# Minibinder design against a Bacillaceae peptidase S9 domain-containing protein

The target was a peptidase S9 prolyl oligopeptidase catalytic domain-containing protein from Bacillaceae, possibly a single domain of it.

Target sequence: MGLMSDPYPSSITHDRYDVYINQDFIGQKYLLTAQESVHDIDEFLKNEGIKEFESYLDGDHYYIKAGENERRAAEVLKVYLQNR

Starting binder: HPPYEDLELLAIIRYRKVDDDLIIDNTLYIYRDKNGEYYGDIYARTNTGVPPRIPLPPSKEVLRHILDMIIDEGDEYEVEGMPIEELRKLLQ

Structure prediction before any mutation:
């Protein structure tokens, strides 16, 4: 019960990921619609000119390793995540 | 997002969030088209650097979530146009 294919969708599922840049917790990403993904963060960072980073998902934790752009990446991502 | 001339502006909501020494002043515009679909724009400014381009909220659910968080987190906010409680009901 609760799969999106049911004739009565069982829930609005709010997936929440704790997001980190390097070792610092930055905020939480909420997935509110079926079209959203935690990987939307990667596209956002790229659009902000931050293209050299690595990311990986471990359970409900999303880790971003940012090199020389760490401070800018953290700032823009905080602004992004406050609007979940 | 339809052209703005095709949208009715329902409200402008200004709200501030603070994360340590980072101050983020947001302006959220909420619109409705002729078909009753809802749209939003968010513009942010910070006290520390060049503000990012905030992606537009894609849906009624995202807009409702933003309003809920503004209220639930006790953000300092100001509203022009439709009261926030009325907006929350419309966005259910």
């Amino acid at each position: 019960m609760g799969l999106m294919s049911d004739p009565y969708p069982s829930s609005i599922t709010h997936d929440r990921y704790d997001v980190y840049i390097n070792q610092d917790f930055i905020g939480q990403k909420y997935l509110l619609t079926a079209q959203e993904s935690v990987h939307d963060i990667d596209e956002f960072l790229k659009n902000e000119g931050i293209k050299e980073f690595e990311s990986y998902l471990d359970g409900d934790h999303y880790y971003i390793k940012a090199g020389e752009n760490e401070r800018r990446a953290a700032e823009v991502l905080k602004v992004y995540l406050q609007n979940r | 997002h339809p052209p703005y001339e095709d949208l009715e502006l329902l409200a402008i909501i200004r709200y501030r969030k603070v994360d340590d020494d980072l101050i983020i002043d947001n302006t959220l515009y909420i619109y409705r088209d002729k078909n009753g679909e809802y749209y939003g724009d968010i513009y942010a400014r910070t006290n520390t650097g060049v503000p990012p381009r905030i992606p537009l909220p894609p849906s009624k659910e995202v807009l409702r979530h933003i309003l809920d968080m503004i209220i639930d987190e006790g953000d300092e906010y100001e509203v022009e146009g439709m009261p926030i409680e009325e907006l929350r009901k419309l966005l259910q």

All structures and binding effects were predicted by computer rather than measured.

## Trial 1: P51L

Binder P51, in strand 4, only grazed target R72. Once it became leucine, the predicted interaction was strengthened, and this design became the parent sequence.

L51 merely brushed target E48, but binder I54 gained packing against target F44 and Y80, while binder V50 and P52 lost contacts. Removing proline's backbone constraint may have let the strand settle differently.

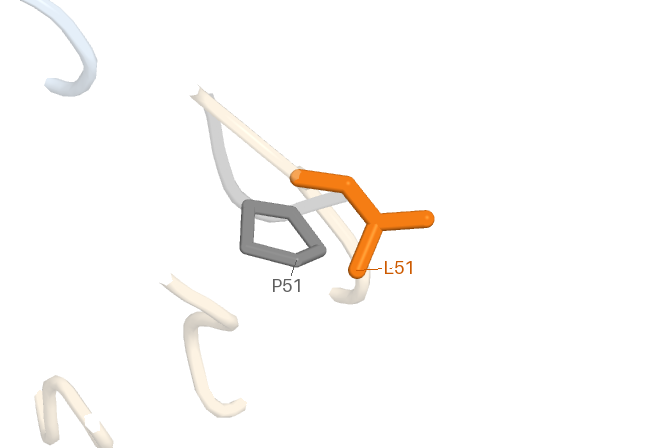
P51L, with no target residue near enough to draw; close-ups show old side chains in gray, new ones in orange and target residues in blue. Dashes in these pictures mark polar contacts in a single prediction; only those that persist from model to model count as bonds in the text.

## Trial 2: K17L, Y39W, P52V

Binder K17 lay against target Q82, binder Y39 had no lasting contact, and binder P52 rested on target V76 and V79. Predicted affinity improved, and all three substitutions were carried forward.

L17 stayed on target Q82 and W39 made no stable contact. V52 added target F44 to proline's partners. Valine suits both a strand and this hydrophobic patch, though its contribution was not isolated.

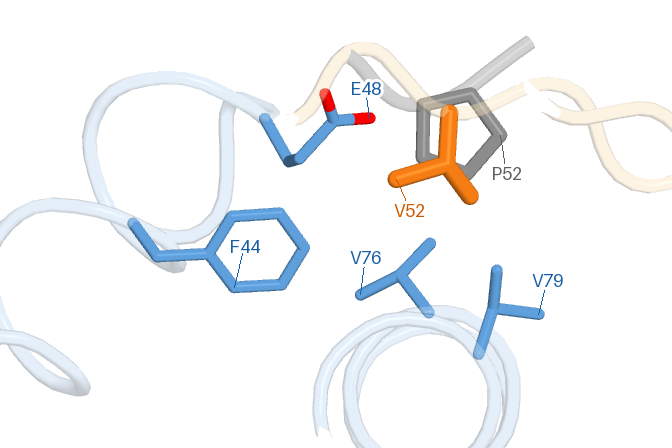
P52V with target F44, E48, V76 and V79.

## Trial 3: I24Y, N26T, E61L

Binder I24 packed against target V79 and Q82, binder N26 hydrogen-bonded to target N83, and binder E61 touched target T33. The substitutions left the modelled hold looser than the parent sequence's and were dropped.

Y24 kept its packing and hydrogen-bonded to target Q82 and N83, T26 scarcely reached N83, and L61 lay against target L32. The new bonds may not have repaid the loss of the asparagine's.

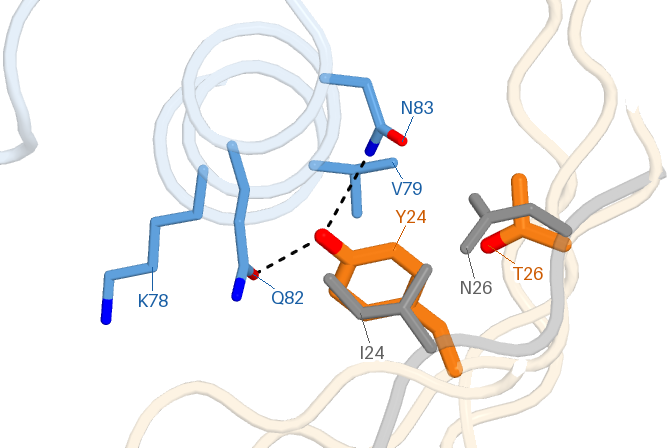
I24Y and N26T with target K78, V79, Q82 and N83.

## Trial 4: L17F, V50R, E61L

Binder L17, V50 and E61 rested on target Q82, E75 and T33, respectively. The model suggested that these substitutions hardly affected recognition, and the parent sequence stayed.

F17 remained on target Q82 and L61 again met target L32. R50 formed a salt bridge with target E75 but also approached target R72, so repulsion may have offset the attraction.

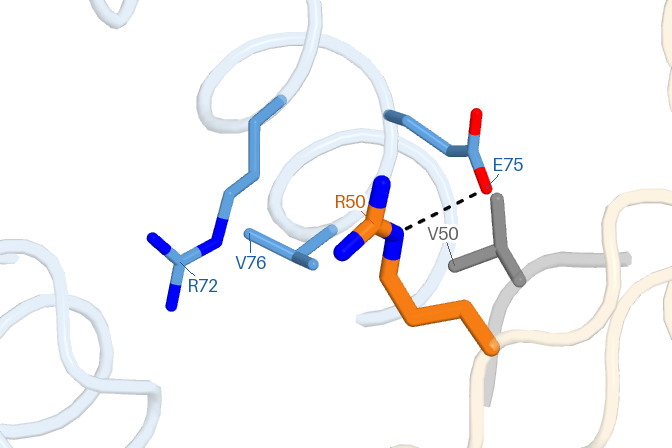
V50R with target R72, E75 and V76.

## Trial 5: L17V

Binder L17, in strand 1, packed against target Q82. With valine there, the predicted interaction was undermined, and leucine was retained.

V17 made only glancing contact with target Q82. The shorter side chain probably lacked the reach to cover the glutamine.

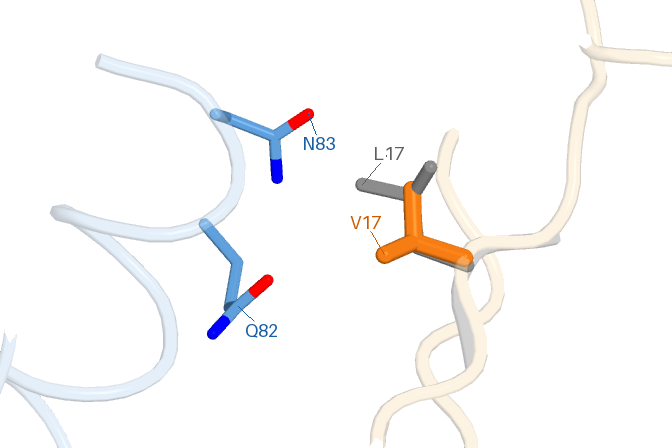
L17V with target Q82 and N83.

## Trial 6: Y15V, D19G, I54L

Binder Y15 hydrogen-bonded to target N83, binder D19 touched target Q82, and binder I54 sat against target V79, Y80, N83 and R84. Predicted affinity was greatly reduced, and the variant was discarded.

V15 and G19 had no lasting target contact, while L54 gained target F44 but lost V79 and R84. Several losses along the same target helix probably added up.

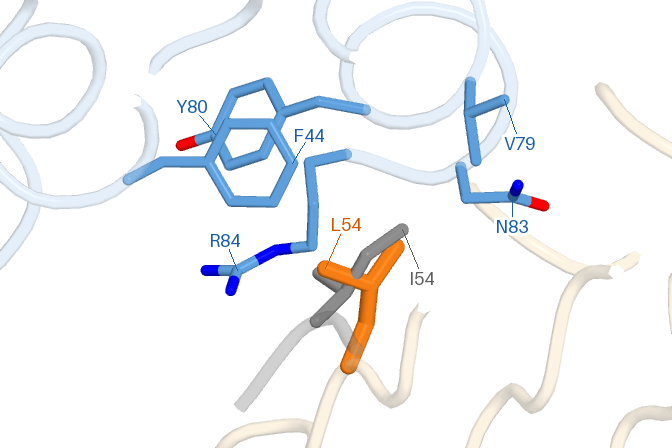
I54L with target F44, V79, Y80, N83 and R84.

## Trial 7: I66V

Binder I66, in helix 1, lightly brushed target N83 and R84. Valine left the computed hold about as it was and was not adopted.

V66 still grazed target N83. At this fringe position, one methyl group apparently mattered little.

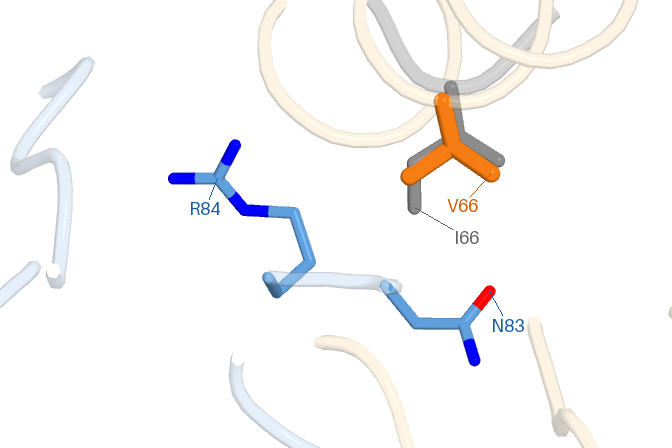
I66V with target N83 and R84.

## Trial 8: V50I, L51E, V79A

Binder V50 lay on target E75, binder L51 grazed target E48, and the binder's own V79, in strand 5, had no stable target contact. The model suggested little effect on recognition, so the parent sequence stood.

I50 additionally reached target V76, E51 only brushed target E48, and binder A79 stayed off the interface. Tolerance of glutamate at 51 fitted the idea that losing proline had mattered more than gaining leucine.

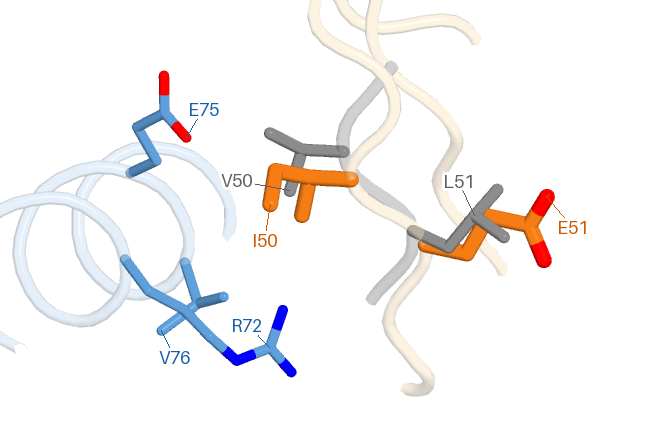
V50I and L51E with target R72, E75 and V76.

## Trial 9: H65L

Binder H65, in helix 1, packed against the target's loop residue L32. Once it became leucine, the predicted interaction was roughly preserved, and histidine was kept.

L65 also covered target L32, but binder V62 lost that contact and binder L22 left target K78. These losses may have cancelled any benefit from pairing leucines.

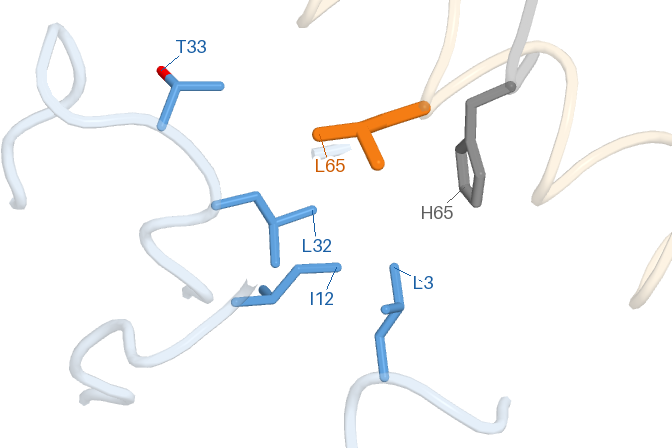
H65L with target L3, I12, L32 and T33.

## Trial 10: L17I, L22I, I54M

Binder L17 touched target Q82, binder L22 touched target K78, and binder I54 spanned target V79, Y80, N83 and R84. Predicted affinity fell, and the substitutions were set aside.

I17 kept its contact, but I22 scarcely met target K78 and M54 lost target R84. Poorer packing may have outweighed a salt bridge gained between binder D19 and target K78.

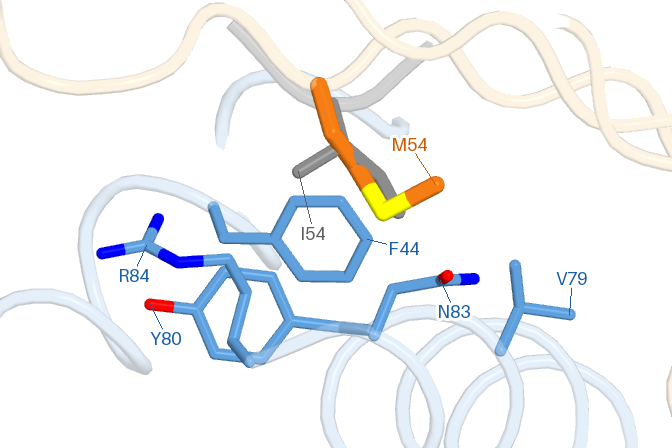
I54M with target F44, V79, Y80, N83 and R84.

## Trial 11: Y15N

Binder Y15, in strand 1, hydrogen-bonded to target N83. Asparagine left the modelled hold looser, so tyrosine remained.

N15 made no lasting target contact. Although able to hydrogen-bond, asparagine was probably too short to bridge the gap, as valine had been.

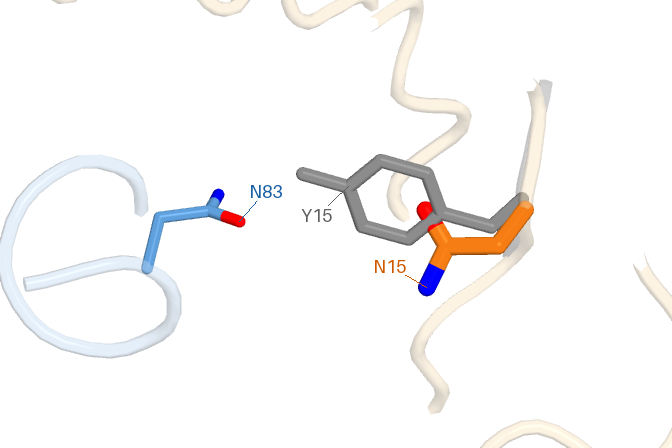
Y15N with target N83.

## Trial 12: T48S

Binder T48, in a loop, had no stable target contact in the parent sequence. The model suggested that serine enhanced recognition, and the variant became the new parent sequence.

S48 hydrogen-bonded to target E75, as did binder T46, while binder L22 packed against the same glutamate. Removing the methyl group may have let the loop present its hydroxyls better to the carboxylate.

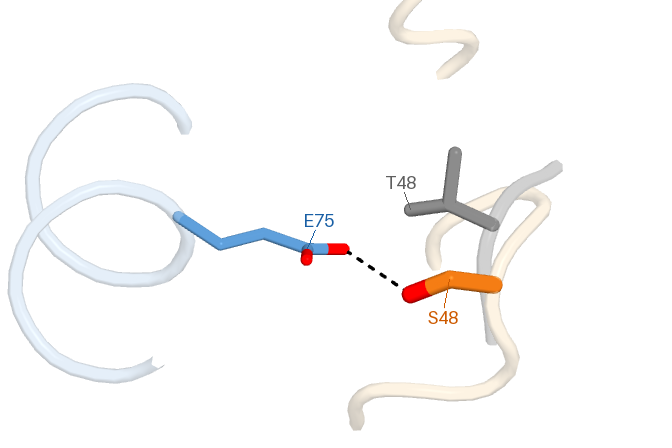
T48S with target E75.

## Trial 13: R53K

Binder R53, in strand 4, formed a backbone hydrogen bond with target E48. With lysine there, the predicted interaction was essentially preserved, and arginine was retained.

K53 made the same bond. A backbone contact and a conserved positive charge probably explained the tolerance.

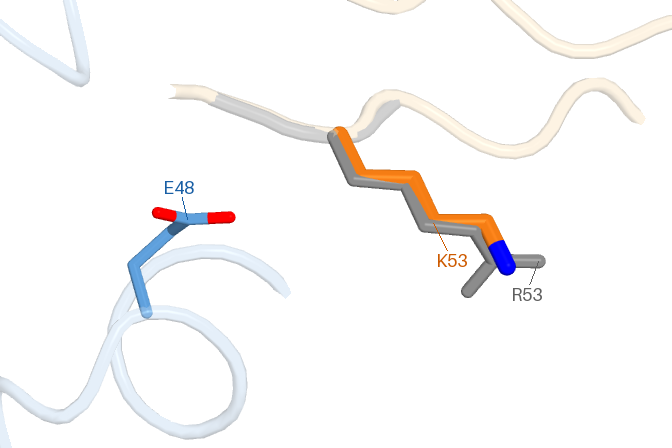
R53K with target E48.

## Trial 14: L22Y, T46K, M69L

Binder L22 lay against target E75 and K78, binder T46 touched and hydrogen-bonded to target E75, and binder M69 grazed target Q82 and N83. Predicted affinity dropped sharply, and the variant was discarded.

Y22 only skimmed target K78 and Q82, and L69 remained peripheral. K46 formed a salt bridge with target E75 and touched target V79, but binder S48 and V50 lost E75, and binder R53 lost its bond to target E48. The larger side chains may have disrupted the close fit around E75.

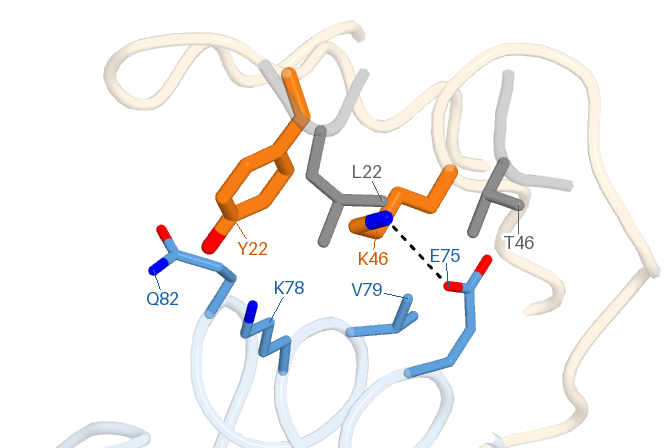
T46K and L22Y with target E75, K78, V79 and Q82.

## Trial 15: E61P

Binder E61, in helix 1, rested on target T33. Proline left the computed hold about as it was and was not carried forward.

P61 kept the contact with target T33, suggesting that glutamate's charge was unimportant here.

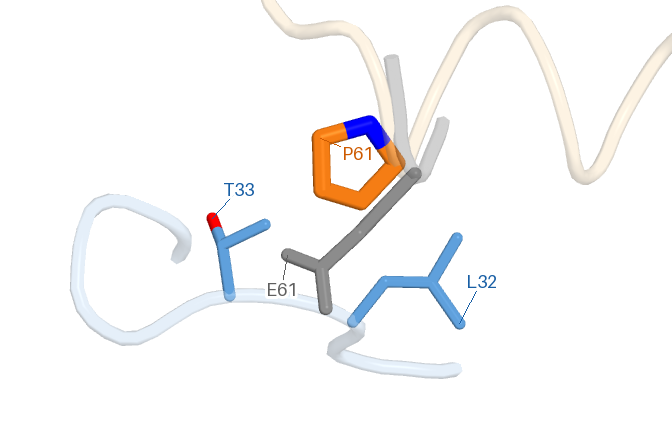
E61P with target L32 and T33.

## Trial 16: E61D

Binder E61 still lay against target T33. The model suggested that aspartate barely affected recognition, and the parent sequence stayed.

The shorter D61 had no lasting target contact, so touching target T33 appeared dispensable.

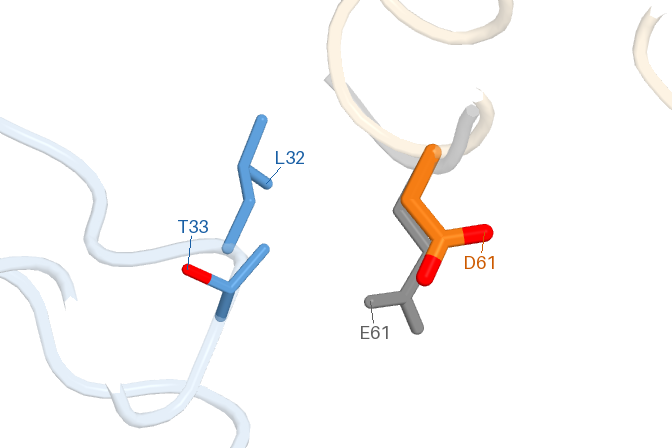
E61D with target L32 and T33.

## Final design

The best design came from trial 12 and carried K17L, Y39W, T48S, P51L and P52V. It was predicted to bind far better than the starting binder, with a confidently modelled interface.

Final binder: HPPYEDLELLAIIRYRLVDDDLIIDNTLYIYRDKNGEYWGDIYARTNSGVLVRIPLPPSKEVLRHILDMIIDEGDEYEVEGMPIEELRKLLQ

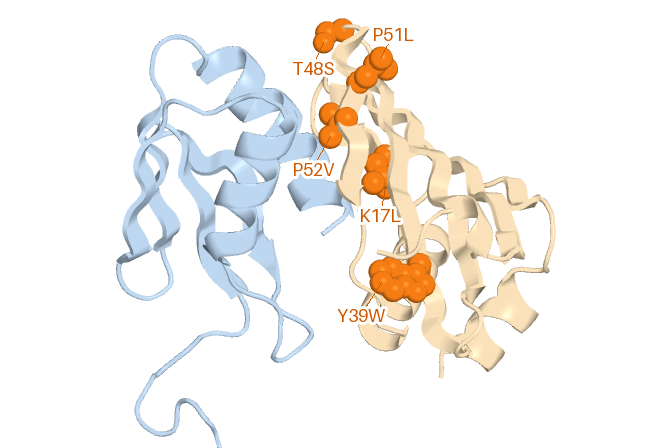
The final complex, with the target pale blue, the binder pale orange and side chains differing from the start as orange spheres.

## What the target wants from a binder

The predictions favored a binder sheet laid along the target helix running from E75 to N83. Target E75 was best served by small hydroxyl side chains, binder T46 and S48, with L22 packed alongside. Target N83 took hydrogen bonds from binder N26 and the long Y15, and target Q82 favored a side chain with leucine's reach at binder 17. Branched hydrophobic residues, binder I24, V52 and I54, covered the patch formed by target F44, V76, V79 and Y80.

The models disfavored shortening binder 15 or 17, and proline at 51. Variants replacing binder L22, I24, N26, T46 or I54 also fared worse, though always with other substitutions present. Variants that added a salt bridge to target E75 brought no predicted gain, while binder positions 53, 61, 65 and 66 tolerated the single substitutions tried.